# Reshaping a minibinder for a transthyretin-like protein

Our target is a transthyretin-like family protein from Strongyloidea, or possibly one domain of it.

Target sequence: MQAFIFLLFASSCHCVMNFGRLQSAGVKGLVYCKGKPAKGVSVKLYEKEVMFDRLMDKGKTDKYGAFKLWGRAREWSDIEPVLYIYNKCGRRFARKVTIDIPSTYITHFGQKVKFYDVRKVELSKS

Starting binder: QEEEEVSEEDLAFMERLDELTERRRRRRRELGLPVYPPGPEPPSPEEAEAYIAKYGPEKLALYMAQLAIAMAEAAQ

The predicted pose of the binder on its target:
Amino acid sequence: MQAFIFLLFASSCHCVMNFGRLQSAGVKGLVYCKGKPAKGVSVKLYEKEVMFDRLMDKGKTDKYGAFKLWGRAREWSDIEPVLYIYNKCGRRFARKVTIDIPSTYITHFGQKVKFYDVRKVELSKS
Amino acid sequence: QEEEEVSEEDLAFMERLDELTERRRRRRRELGLPVYPPGPEPPSPEEAEAYIAKYGPEKLALYMAQLAIAMAEAAQ
Repeated sequence: MQAFIFLLFASSCHCVMNFGRLQSAGVKGLVYCKGKPAKGVSVKLYEKEVMFDRLMDKGKTDKYGAFKLWGRAREWSDIEPVLYIYNKCGRRFARKVTIDIPSTYITHFGQKVKFYDVRKVELSKS
Repeated sequence: QEEEEVSEEDLAFMERLDELTERRRRRRRELGLPVYPPGPEPPSPEEAEAYIAKYGPEKLALYMAQLAIAMAEAAQ
């Protein structure tokens, strides 16, 4: 009786938990412009979707050019996280640098968030 | 790693979509609803309006059809 009841509750819990999986991704790095740390640069972490990307986290670089972002999204399949860096770095018009985050840095419920380190991103090298 | 030029119009469009996403999540949190609902989400009326203004109604219709297929597959 009790074991059968526990099996029913366990099965019900698994069915409810199949409404897509909550996933996380993290990214960090340093942004430079013309060899100097770039403060105040807009950085955004997105999950890619068919027609437009969905925001996971955003921020601006500090006085050392540093940033660290992480966010969540819930999808049936693995998310496709991407980092966008928006900057002018002395140019007339803004540019968007796109960095895909490897799927090995996607973490699921109960896992510690991993931060993909993009290291130093120099905006004047394009 | 890729790099491309971004117009002021494109930046404003992306920031508007970001604001709408954050507003939706904040509202859901205030109401005690799941902040991250399961499966693909249809665009809100405000997101659809912004998309039509930038890309036209035909592109939104194509997106909605693709979304409907994805939602049907997720329900199986």

Nothing here comes from a lab measurement: the structures are predicted, and each effect is judged from a computed interface.

## Round 1: Leu11 to Val

We begin in the binder's first helix. The Leu11 to Val variant, set against the parent sequence, is predicted to bind equally well. Leucine rests against the target's Tyr86, while the shorter valine finds no lasting partner. That contact seems dispensable, but with nothing gained, we keep leucine.

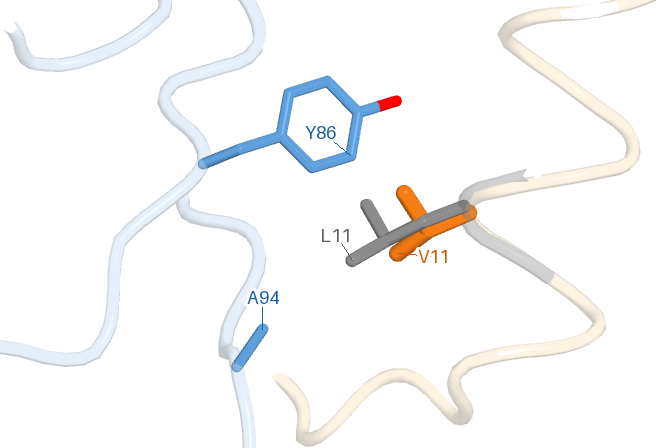
Leu11 to Val near the target's Tyr86 and Ala94, with the old side chain gray, the new one orange and target residues blue. Each close-up shows one of several predicted models, with close polar atoms joined by dashes; the text counts only contacts that most of the models share.

## Round 2: Leu17 to Phe

It would seem that Leu17 to Phe, further along that helix, leaves predicted affinity lower. Both side chains meet the target's Phe52, and the binder's Tyr51 and Leu62 even gain contacts with the target's Met51. The contacts don't explain the loss, though a rigid ring may fit here less comfortably. Leucine stays.

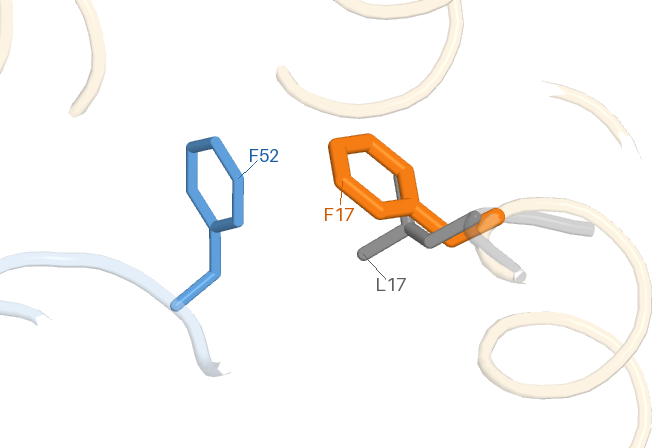
Leu17 to Phe beside the target's Phe52.

## Round 3: Leu17 to Gln, Gln66 to Asn

Basically, Leu17 to Gln with Gln66 to Asn pushes modelled binding downward. The polar glutamine only grazes the target's Phe52, and Asn66, in the third helix, loses a faint touch with the target's Val50. Poorer hydrophobic cover for Phe52 is a plausible cause, but we can't separate the substitutions. We keep neither.

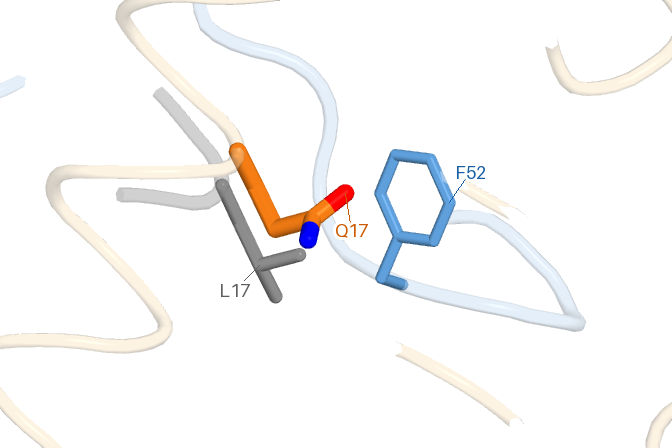
Leu17 to Gln beside the target's Phe52.

## Round 4: Pro38 to Asp, Tyr63 to Phe

The variant with Pro38 to Asp and Tyr63 to Phe is a weaker predicted binder than the parent sequence. In the binder's long loop, proline lies against the target's Phe19. Aspartate instead meets the target's Met17 and forms a salt bridge with its Arg74. In the third helix, either ring at 63 contacts the target's Met51. Perhaps the bridge can't repay the lost nonpolar contact, though either substitution could be responsible. Both are dropped.

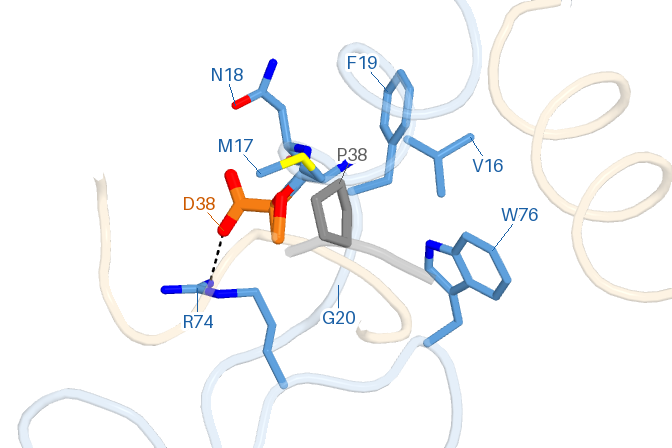
Pro38 to Asp, with target residues including Met17, Phe19 and Arg74.

## Round 5: Glu2 to Asp

Glu2 to Asp appears to leave predicted affinity where it was. We're now on the binder's opening strand, which hydrogen-bonds to the target's Thr98, backbone to backbone. A shorter side chain preserves that bond, which probably explains the tie. Glutamate stays.

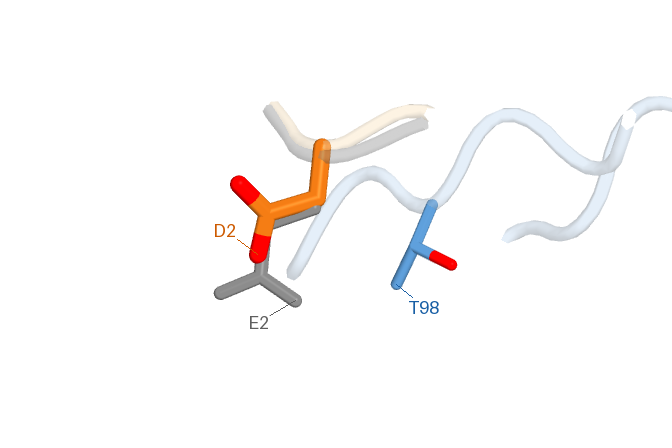
Glu2 to Asp beside the target's Thr98.

## Round 6: Glu47 to Ser, Tyr63 to Glu

Together, Glu47 to Ser and Tyr63 to Glu push computed binding down. Glu47, in the second helix, bridges to the target's Arg54, whereas serine merely brushes the target's Phe52. Glu63 still reaches the target's Met51, which gains the binder's Met64 as a partner and loses its Tyr51. A charge beside that greasy side chain may be costly, but this pair can't establish it. We discard both.

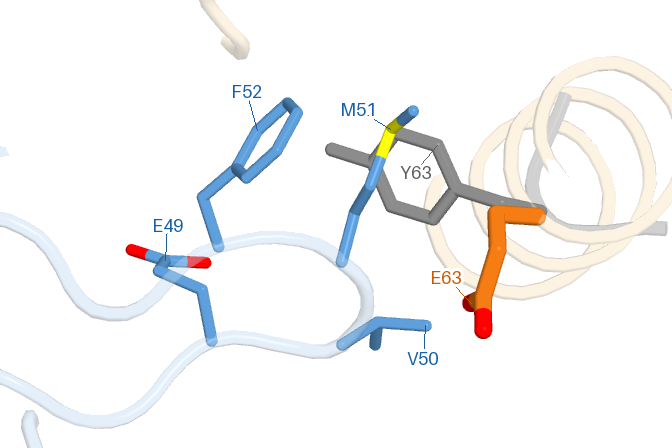
Tyr63 to Glu near the target's Glu49, Val50, Met51 and Phe52.

## Round 7: Glu47 to Lys, Tyr63 to Trp

With Glu47 to Lys and Tyr63 to Trp, we get a predicted equal of the parent sequence. Notice that the bridge to the target's Arg54 goes again, so it isn't indispensable. There may be compensation: tryptophan spans the target's Met51 and Phe52, and the binder's Arg24 no longer sits near the like-charged Arg54. Neither substitution is kept.

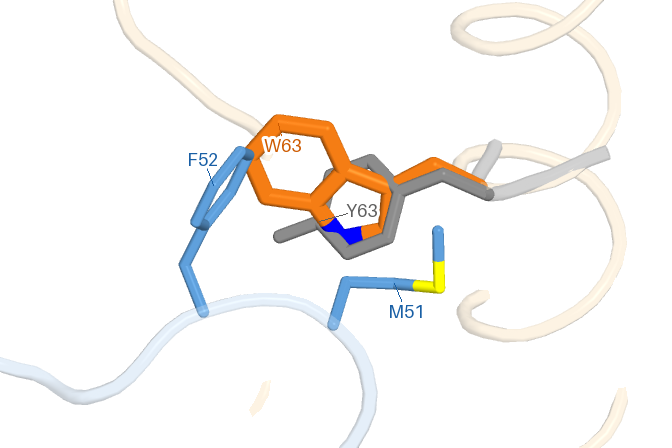
Tyr63 to Trp by the target's Met51 and Phe52, with the old binder laid onto the new pose.

## Round 8: Glu5 to Gln

It would seem that Glu5 to Gln leaves expected affinity unchanged. Both strand residues lean on the target's Phe93, so the charge appears to matter little. A new backbone hydrogen bond between the binder's Gly39 and the target's Phe19 brings no evident benefit. We stay with glutamate.

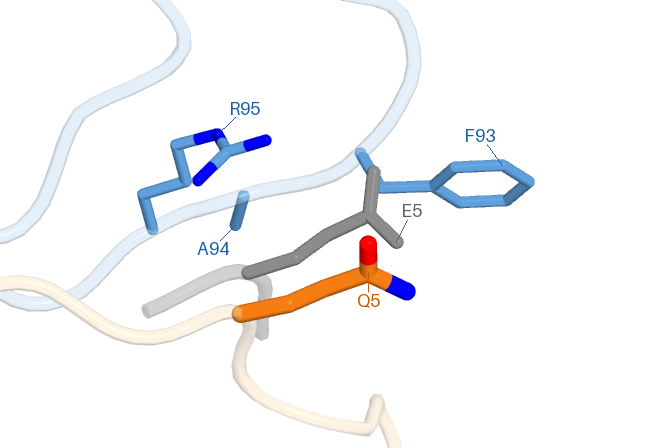
Glu5 to Gln near the target's Phe93, Ala94 and Arg95.

## Round 9: Glu5 to Met, Leu17 to Met

Basically, Glu5 to Met with Leu17 to Met pushes predicted binding upward. The binder's Met5 keeps the target's Phe93 and adds its Arg95. The binder's Met17 holds on to the target's Phe52, which Glu47 of the binder now contacts too. Flexible, nonpolar methionine may mould itself well to these aromatic rings, although the credit belongs to the pair. Both enter the parent sequence.

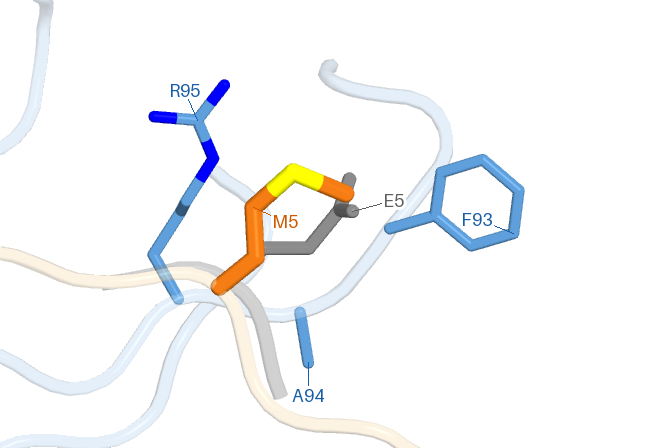
Glu5 to Met near the target's Phe93, Ala94 and Arg95.

## Round 10: Met14 to Val, Tyr63 to Ala

The variant carrying Met14 to Val and Tyr63 to Ala is modelled as a stronger binder than the parent sequence. In the first helix, methionine sits against the target's Tyr46, while valine only skims its Lys44, Tyr46 and Tyr86. At 63, alanine retains the target's Met51 but gives up its Val50. So the direct contacts get lighter, which doesn't explain the gain. We carry both forward.

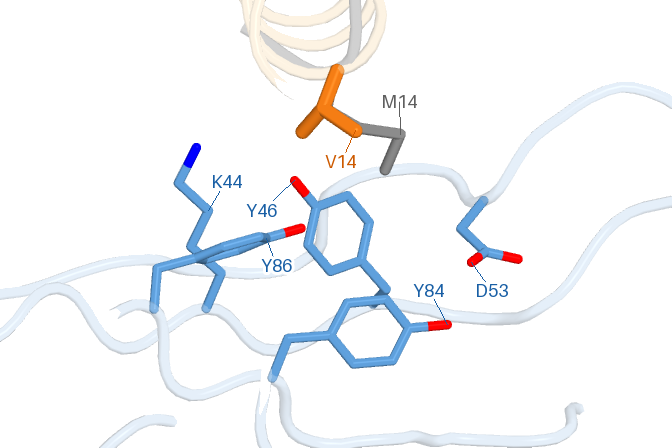
Met14 to Val, with target residues including Lys44, Tyr46 and Tyr86.

## Round 11: Tyr36 to Leu

Tyr36 to Leu seems to leave predicted affinity about level. This loop residue keeps the target's Arg72 and trades its Leu22 for its Ala73. The binder's Pro37, Pro38 and Ala74 gain hydrogen bonds through their backbones, so the loop may be swapping one adequate grip for another. Tyrosine remains.

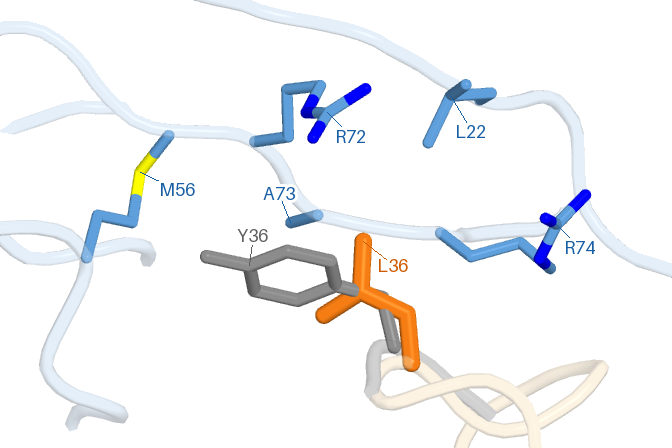
Tyr36 to Leu, with target residues including Leu22, Arg72 and Ala73.

## Round 12: Glu2 to Gln

In the prediction, Glu2 to Gln pushes binding neither way. As with aspartate, the backbone bond to the target's Thr98 survives, suggesting that neither length nor charge counts for much here. We retain glutamate.

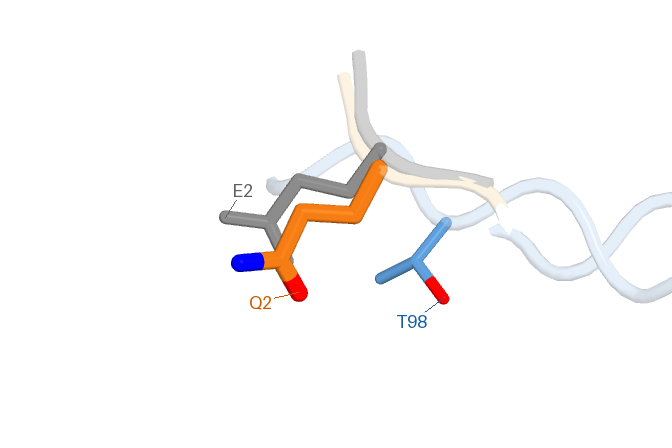
Glu2 to Gln beside the target's Thr98.

## Round 13: Pro40 to Phe, Glu47 to Val

The variant combining Pro40 to Phe and Glu47 to Val is predicted to bind far more weakly than the parent sequence. Position 40, in the loop, still meets the target's Trp76, and valine keeps the target's Phe52 while losing the Arg54 bridge. But the binder shifts. Its Thr21 and Glu22 lose their bonds to the target's Arg54 and Lys58, and its Arg25 approaches the like-charged Arg54, although its Glu8 gains a bridge to the target's Lys88. Since round 7 tolerated losing the Glu47 bridge, I suspect the wider rearrangement. Both substitutions go.

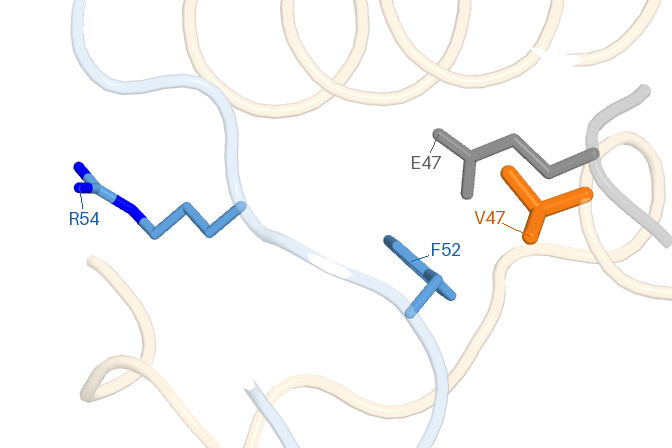
Glu47 to Val by the target's Phe52 and Arg54.

## Round 14: Met17 to Val, Pro43 to Asn

It would seem that the binder's Met17 to Val and Pro43 to Asn leave predicted affinity far lower. The original residues touch the target's Phe52 and Met51, respectively. The variant can't be placed reliably, so we have no new contacts to read. Weakening two holds on one hydrophobic loop may be too much, and we keep neither change.

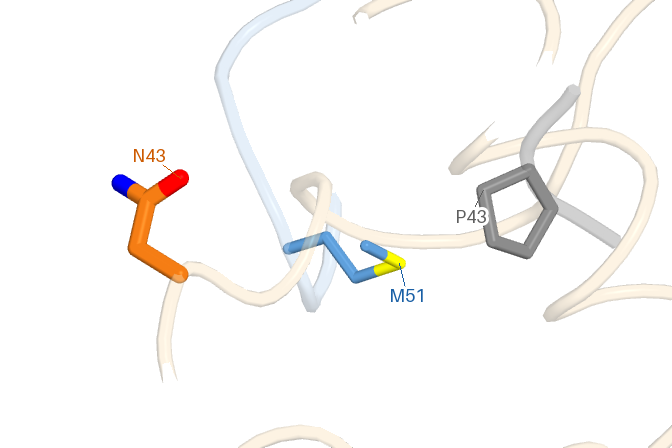
Pro43 to Asn near the target's Met51, with the variant laid onto the earlier design's pose.

## Round 15: Tyr36 to Leu, Ala74 to Glu

Basically, Tyr36 to Leu with Ala74 to Glu takes modelled binding nowhere. Leucine again meets the target's Arg72 and Ala73. Glu74, late in the third helix, keeps the target's Trp76 and hydrogen-bonds to its Ser77, but sits near its negative Glu75. Attraction and repulsion may roughly cancel. The parent sequence stands.

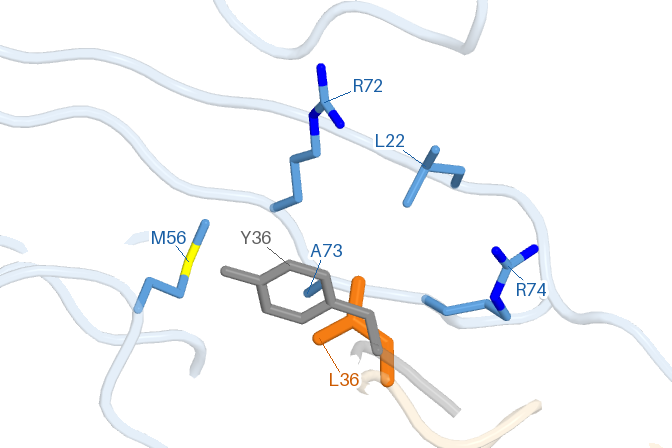
Tyr36 to Leu, with target residues including Leu22, Arg72 and Ala73.

## Round 16: Pro37 to Gly

The Pro37 to Gly variant, set against the parent sequence, is a stronger predicted binder. Either loop residue only just reaches the target's Arg74, so the contacts offer no explanation. Glycine may free the backbone to seat its neighbours better. We adopt it.

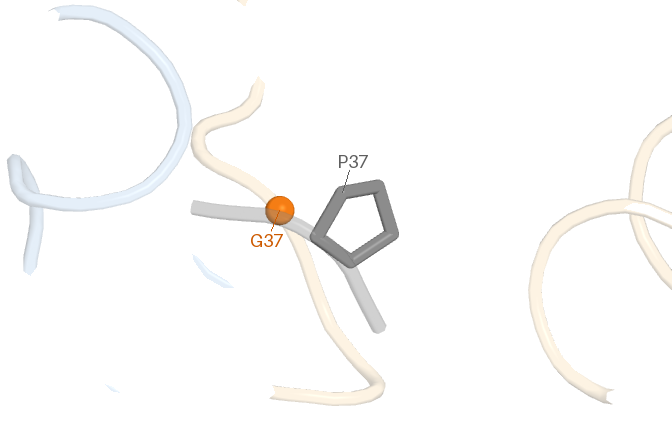
Pro37 to Gly, with no target residue close enough to be drawn.

## Round 17: Asp18 to Lys, Glu41 to Arg

Asp18 to Lys with Glu41 to Arg appears to leave predicted affinity far lower. Asp18, in the first helix, bridges to the target's Lys44, hydrogen-bonds to its Tyr46 and touches its Leu55. Glu41, in the loop, lies against the target's Val16. The variant has no dependable docked position. A lysine facing Lys44 is the natural suspect, but both charges flip together, and we discard the pair.

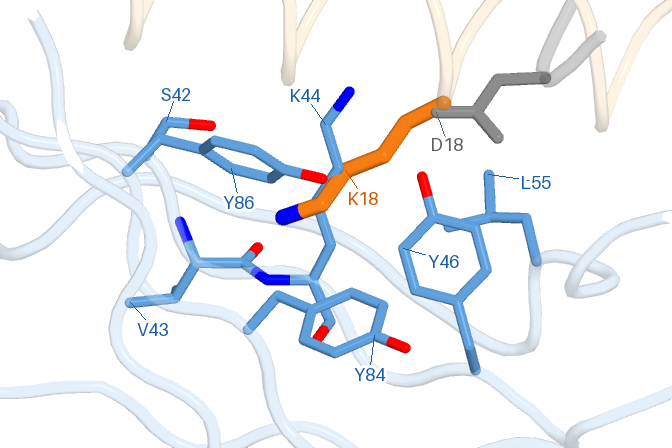
Asp18 to Lys, laid onto the earlier design's pose, with target residues including Lys44, Tyr46 and Leu55.

## What this target wants

Our best design comes from round 16. It carries Glu5 to Met, Met14 to Val, Leu17 to Met, Pro37 to Gly and Tyr63 to Ala, and is predicted to bind far better than the start.

Final binder: QEEEMVSEEDLAFVERMDELTERRRRRRRELGLPVYGPGPEPPSPEEAEAYIAKYGPEKLALAMAQLAIAMAEAAQ

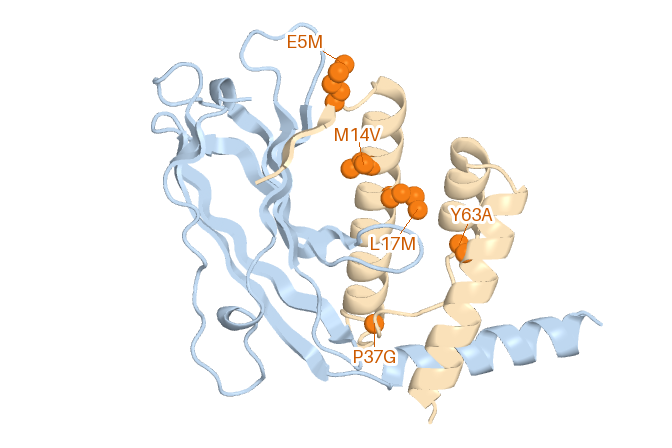
The whole final complex, with the target pale blue, the binder pale orange and side chains that differ from the start as orange spheres.

So what do the predictions favor? First, an opening strand whose backbone at binder positions 2, 4 and 6 pairs with the target's Thr98, Lys96 and Ala94. The side chain at 2 has some latitude, while methionine at 5 suits the target's Phe93 and Arg95.

Second, they favor nonpolar cover for the target's Met51 and Phe52, with methionine at binder position 17, proline at 43 and as little as alanine at 63. Valine serves at 14. In the long loop, they favor glycine at 37, with prolines retained at 38 and 40, and either tyrosine or leucine at 36.

Third, the best model sets acids against the target's bases: the binder's Glu15 and Asp18 at Lys44, Glu22 at Lys58, and Glu47 at Arg54, though that last bridge can be spared.

The predictions argue against phenylalanine at 17. Less certainly, since these come in pairs, they also argue against glutamine or valine there, replacing the prolines at 38, 40 or 43, an acid at 63, and positive charges at 18 and 41.